Client: The target is a CARD domain-containing protein from Myripristis murdjan: DKKLRAARTAFINRTSRPVLDALLDELLKLKIINNREMETVRAQPRTEKAQELIDMVINKGAAASSLMITVFCELDPFLSTELNISFYLVLVLQTVPSL

The starting antibody Fv, with heavy (HC) and light (LC) chains each numbered sequentially, is: VH: EVQLQESGPSLVKPSQTLSLTCSVTGDSLTSGSWNWIRKFPGNKLEYMGYISSAGVINYNPSLKSRISITRDTSKNQYYLQLNSVTTEDTATYYCARWRLLSPDHYWGQGTTLTVSS VL: DVLMTQTPLSLPVSLGDQASISCRSSQSLVFIDGINALEWYLQKPGQSPKLLIYKASERASGVPDRFSGSGSGTDFTLKISRVEAEDLGVYYCFQSSHRPKTFGAGTKLELK

The two are predicted to dock like this:
Amino acid sequence: DKKLRAARTAFINRTSRPVLDALLDELLKLKIINNREMETVRAQPRTEKAQELIDMVINKGAAASSLMITVFCELDPFLSTELNISFYLVLVLQTVPSL
Amino acid sequence: EVQLQESGPSLVKPSQTLSLTCSVTGDSLTSGSWNWIRKFPGNKLEYMGYISSAGVINYNPSLKSRISITRDTSKNQYYLQLNSVTTEDTATYYCARWRLLSPDHYWGQGTTLTVSS
Amino acid sequence: DVLMTQTPLSLPVSLGDQASISCRSSQSLVFIDGINALEWYLQKPGQSPKLLIYKASERASGVPDRFSGSGSGTDFTLKISRVEAEDLGVYYCFQSSHRPKTFGAGTKLELK
């Protein structure tokens, strides 16, 4: 619970703008997001961009979240390891079904 | 049609720095991950490291402080430097654009570099 | 480092034979959602390595269906159902689940 919030919060607070922009570009190419979603998120300041990006992907489900984690691990291997982001995002989607 | 081409010297003396260039056409360095791999005599492959589309680097720890991977996005080129080379660094060097968990892989042709006194 | 052990190191075949190559890792290659970040490459003489299989079992584009990959965790297999002359070369398994990313030592598929 708090670990889940910390992982999301840490992503929002610590992911740099170049990594966020690259992540958006990759997710568009993978068709996880569409052009409208890209335009909405890209225009925002860094913190709001990070928040909207991670929340939008989480809402798209486990497969989208796993692809985002995969892309993020390649884009920023040090931050993704330090945050243990791959385990937290996957665990959240698999172990806490929303009702 | 992403194309990668390695270039640089074919011979380097021990203790010097190996420097190679990968020239990329058909895509921007801001897409995918940009890797260096080498194949030793005897057909063993070693993954050396990469620079991501966001400019973040990750190196094989076995190469520690000897390796440097950089890029110039305006020239659409990325670079390998390996310091303090020995004859054990003699290999064919490949640049490659990869995406993790994906079939989207492009390799250069490779360039053979010999370290000899 | 994750050690990738390929067996055999040399595999002599006749054309039309079935071939089977094993790859074992010193640690589980499960990455996310049960996906194994295990790839198979073929390198023919004078060429760059070519991706055959990714995610342990998915064929890359243009790879004939006589190639199949299987396995999970630490044990993986590449099979060629009917070997053709164009299949000869050195096969490598490769893991990207753990840093550093590592290759197996290679298996040379060659004519008897």

Consultant: All structures and outcomes here are computed predictions, with no lab measurement behind them.

Client: Is HC S31→T / HC N58→V a downgrade from the start?

Consultant: No, a predicted upgrade, and it becomes the current lead. In CDR-H1, T31 trades serine's hydrogen bond to target K29 for packing against E26. In CDR-H2, V58 keeps target P77 and adds F78, a nonpolar patch that plausibly suits valine. Either substitution could be responsible.

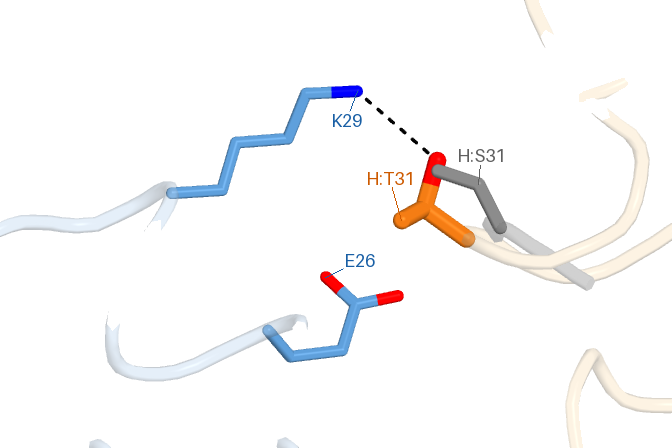
HC S31→T beside target E26 and K29, with the old side chain gray, the new orange and target residues blue. Only one of the repeated predictions is pictured each time, with dashes for its possible hydrogen bonds; some don't hold up in repeat predictions, and the text doesn't count them.

Client: Imagine the current lead with HC T31→S / LC F31→L. How does affinity compare?

Consultant: Predicted affinity is much lower. HC T31 rests against target E26, and LC F31, in CDR-L1, against C73. Both side chains shrink, but the mutant has no reliable modelled placement, so the cause is unclear.

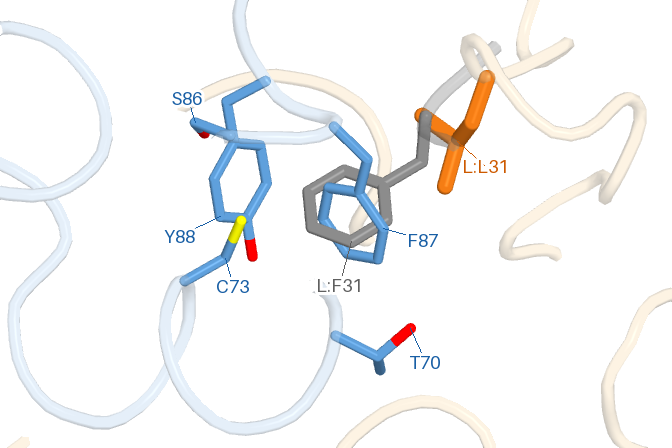
LC F31→L near target T70, C73 and Y88.

Client: Does HC D27→Q / LC H98→I weaken binding?

Consultant: Yes, it is predicted to. Neutral Q27 only grazes target K29, where aspartate forms a salt bridge. LC position 98 has no stable target contact either way, so the missing charge pair is the likelier cause.

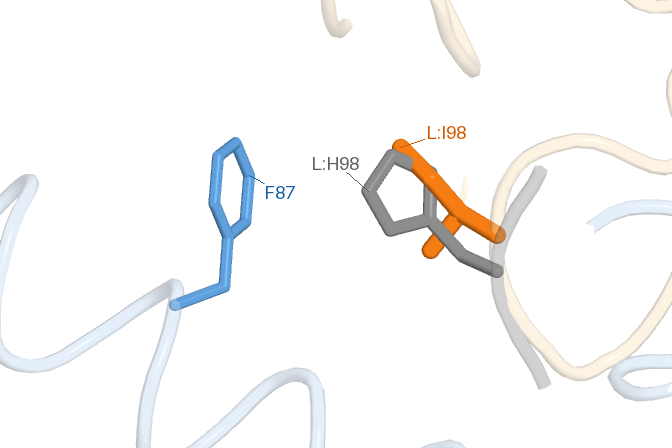
LC H98→I with target F87.

Client: Should HC S33→Q / LC D33→S count as a downgrade?

Consultant: Yes, a large predicted one. HC Q33 hydrogen-bonds to target E74, where serine only packs, but LC S33 gives up aspartate's hydrogen bond to target S66 and hardly reaches it. HC V58 also loses target F78, suggesting a wider disturbance.

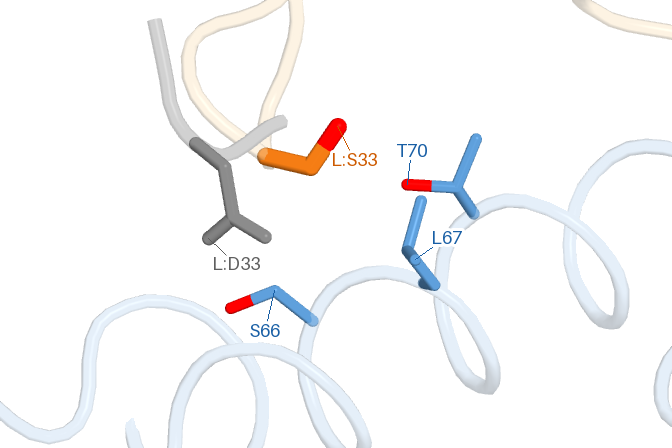
LC D33→S near target S66 and T70, with the old binder laid onto the new pose.

Client: What affinity would you expect with HC Y50→H / HC L101→V?

Consultant: Lower than the current lead's. Y50 packs against target E74 and hydrogen-bonds to its backbone, while histidine merely brushes P77. In CDR-H3, V101 nearly loses leucine's contact with target T70. Both replacements may be too short, and LC K101 also loses its salt bridge to target E74.

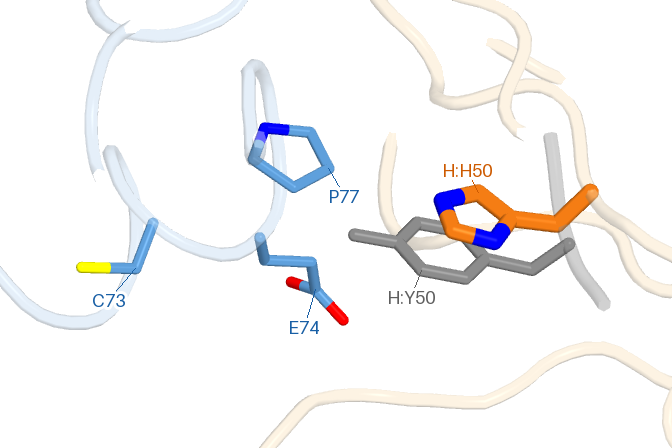
HC Y50→H near target E74 and P77.

Client: Does LC D33→N / LC S97→Y weaken binding?

Consultant: Yes, sharply, in the prediction. N33 touches target S66 without aspartate's hydrogen bond, and position 97 makes no lasting target contact before or after. Farther off, the salt bridge from HC D27 to target K29 disappears. The bulky tyrosine might act indirectly, but the contacts leave that open.

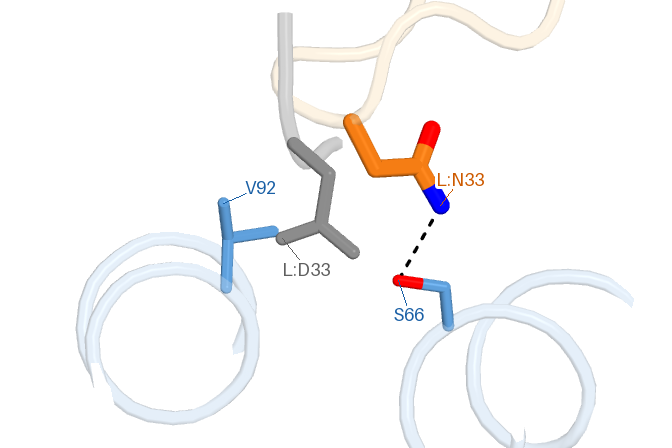
LC D33→N near target S66 and V92.

Client: Is HC S53→G / LC D33→L a downgrade?

Consultant: No, a predicted upgrade, and both carry into the current lead. LC L33 packs against target S66, so the hydrogen bond there is dispensable. Leucine may suit the nearby nonpolar I69, Y88 and V92. HC position 53 skims the target either way, but neighboring A54 now meets target L75, so glycine may contribute too.

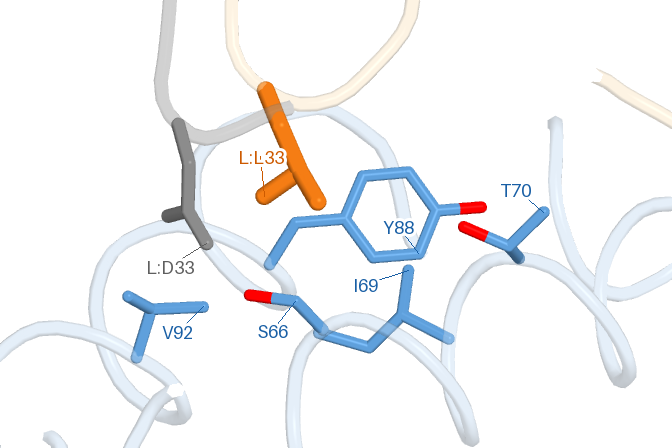
LC D33→L amid target S66, I69, Y88 and V92.

Client: Picture HC T31→A / LC L33→K. How does affinity compare?

Consultant: It is predicted to fall. In the current lead, HC T31 packs against target D25 and E26 and hydrogen-bonds to K29. Alanine, lacking a hydroxyl, keeps only E26. Charged LC K33 leaves target S66 and just grazes L93, while LC I32 loses target C73 and Y88.

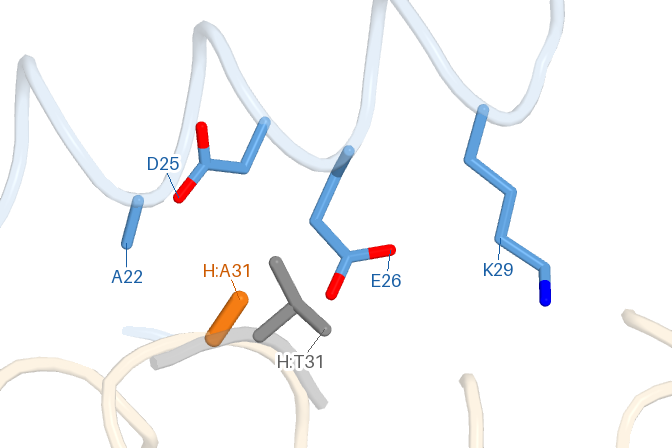
HC T31→A beside target D25, E26 and K29.

Client: Does HC S52→T / HC L100→V weaken binding?

Consultant: Yes, heavily, by prediction. T52 preserves serine's packing and backbone hydrogen bond at target L75. V100 retains target E74 but loses T70 and C73. Valine's shorter reach is the visible suspect, though threonine's extra bulk isn't cleared.

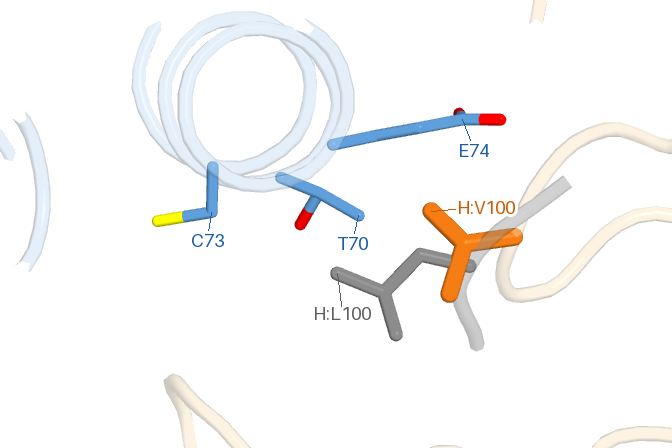
HC L100→V beside target T70, C73 and E74.

Client: Would HC L100→T / HC L101→Q be a downgrade?

Consultant: Yes, a large predicted downgrade. Both still touch target T70, and T100 hydrogen-bonds to E74, though it loses C73. Polar side chains cost more to remove from water, which may make them poor replacements for these leucines.

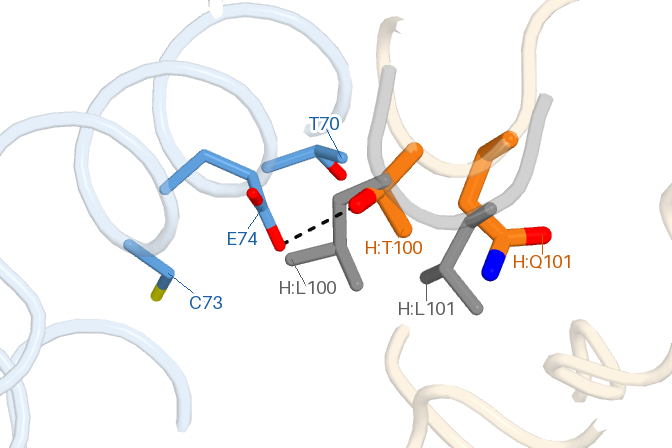
HC L100→T / HC L101→Q near target T70, C73 and E74.

Client: Suppose the only difference is HC Y50→L / LC I32→P. What happens to affinity?

Consultant: Predicted affinity drops steeply, and no dependable pose emerges. Leucine cannot supply tyrosine's hydrogen bond to the target E74 backbone. Proline may distort CDR-L1, where I32 nestles against target I69, C73 and Y88. Both explanations rest on the old contacts alone.

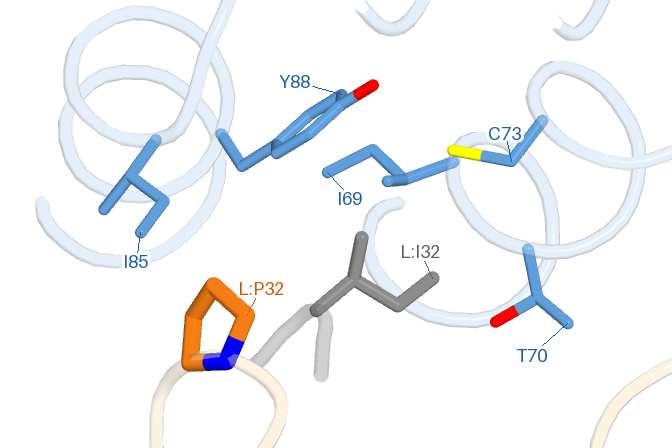
LC I32→P near target I69, C73 and Y88, with the mutant laid onto the earlier design's pose.

Client: Does HC D27→W / HC L100→K weaken binding?

Consultant: Yes, it is expected to. W27 lies against target K29 but cannot form the salt bridge. K100 keeps target T70 and E74 and loses C73, as valine and threonine do. Either loss could matter.

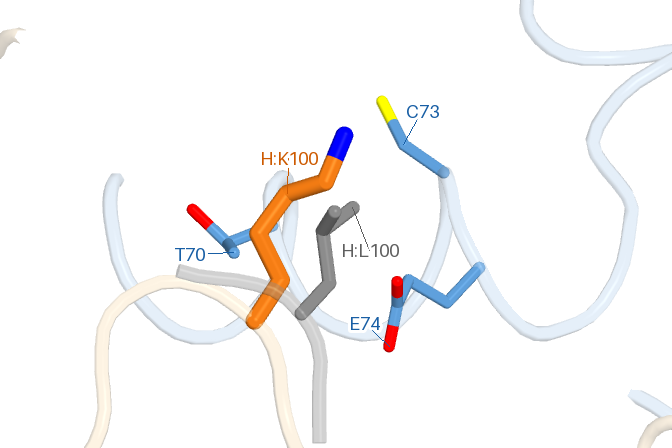
HC L100→K beside target T70, C73 and E74.

Client: Is HC R99→M / LC R99→E a step down?

Consultant: Yes, a predicted step down. HC M99 packs against target E26 and E74, giving up arginine's salt bridge to E26 while easing the like-charge encounter with K29. In CDR-L3, R99 touches target F78 and hydrogen-bonds to T81 and the P77 backbone. Shorter, acidic E99 keeps none of this.

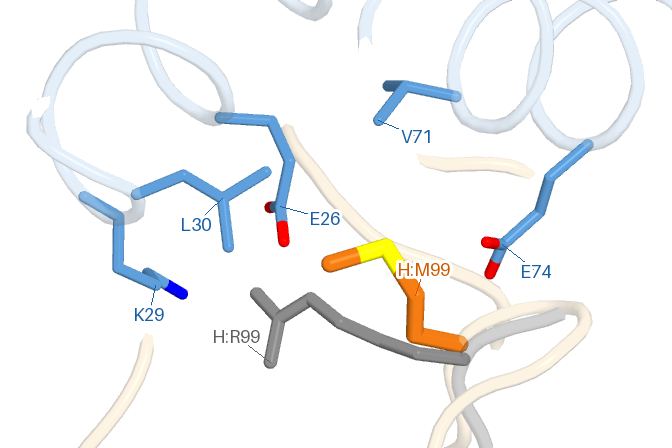
HC R99→M near target E26, K29 and E74.

Client: Imagine HC T31→S / HC W98→L. How does affinity compare?

Consultant: Predicted affinity is higher, and this becomes the current lead. S31 loses packing against target D25, but keeps the hydrogen bond to K29 and adds one to E26. Position 98 only brushes target E74 either way, so any benefit from leucine is unexplained. Serine's success here suggests LC F31→L drove the earlier drop, although the background differs.

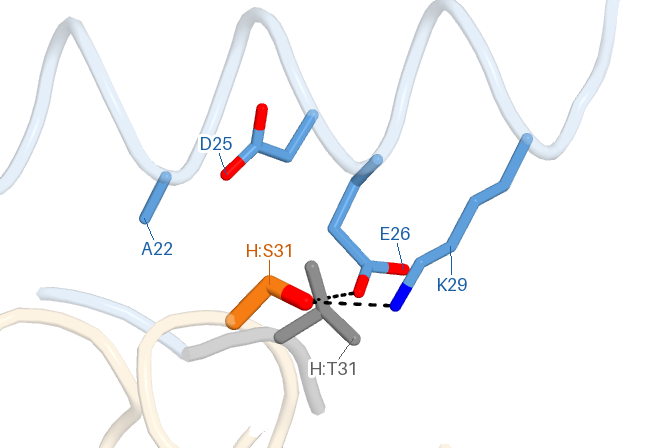
HC T31→S beside target D25, E26 and K29.

Client: Does HC D27→Y / HC S52→F weaken binding?

Consultant: Yes, greatly, in the prediction, leaving no trustworthy pose. Tyrosine removes the charge that pairs with target K29. Phenylalanine lacks serine's hydroxyl for bonding to the target L75 backbone and may crowd that spot.

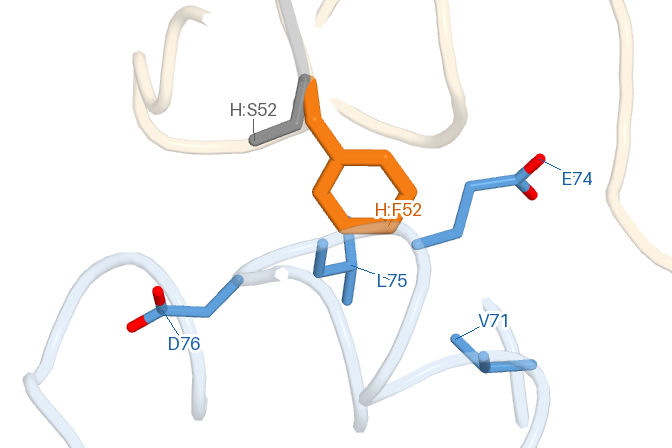
HC S52→F near target E74, L75 and D76, with the mutant laid onto the earlier design's pose.

Client: Is HC T30→V / HC S52→G a downgrade?

Consultant: Yes, a predicted downgrade. Position 30 stays at the fringe of target A22 and D25. G52 loses both the packing and the hydrogen bond at target L75, and HC V56 loses target D76, making glycine the likelier cause.

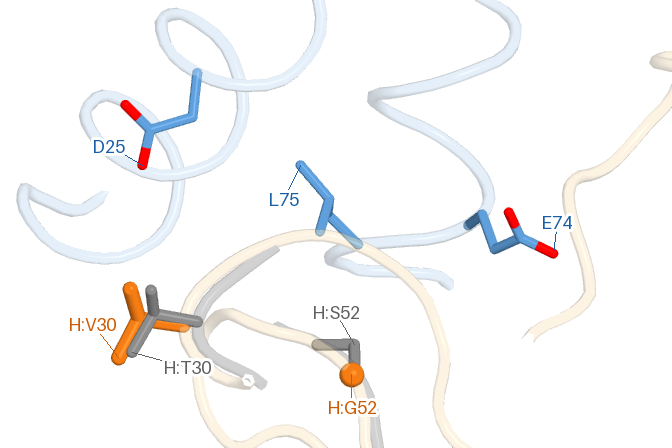
HC T30→V / HC S52→G near target D25, E74 and L75.

Client: Which design is best overall?

Consultant: The current lead, with a confidently modelled interface and far better predicted binding than the start. It carries HC S53→G / HC N58→V / HC W98→L / LC D33→L, with HC position 31 back to serine: VH: EVQLQESGPSLVKPSQTLSLTCSVTGDSLTSGSWNWIRKFPGNKLEYMGYISGAGVIVYNPSLKSRISITRDTSKNQYYLQLNSVTTEDTATYYCARLRLLSPDHYWGQGTTLTVSS VL: DVLMTQTPLSLPVSLGDQASISCRSSQSLVFILGINALEWYLQKPGQSPKLLIYKASERASGVPDRFSGSGSGTDFTLKISRVEAEDLGVYYCFQSSHRPKTFGAGTKLELK

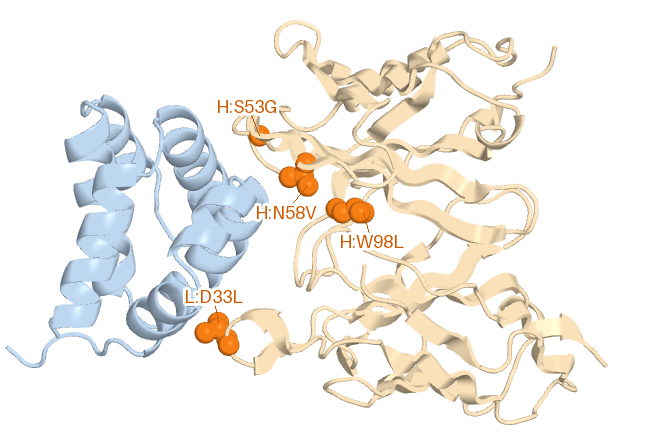
The final complex, target pale blue and binder pale orange, with side chains that differ from the start as orange spheres.

Client: What does this target want from a binder?

Consultant: Substitutions come in pairs, so individual preferences are inferences. At target E26 and K29, the predictions favor complementary charges and hydrogen bonds: acidic HC D27, basic HC R97 and R99, and a small hydroxyl side chain at HC 31. The backbone of target E74 and L75 suits hydrogen bonds from HC Y50 and compact HC S52.

Along the target helix from S66 to E74, they favor nonpolar side chains with enough reach: HC L100 and L101, and LC I32 and L33, with LC F31 best retained. Around target P77, F78 and T81, they favor HC V56 and V58 for packing and LC R99 for hydrogen bonds.

They disfavor neutralizing HC D27, replacing HC Y50, enlarging or removing the HC S52 side chain, and making the CDR-H3 leucines at 100 and 101 shorter or polar. Serine, asparagine or lysine at LC 33, proline at LC 32 and glutamate at LC 99 also appear only in mutants predicted to bind less well.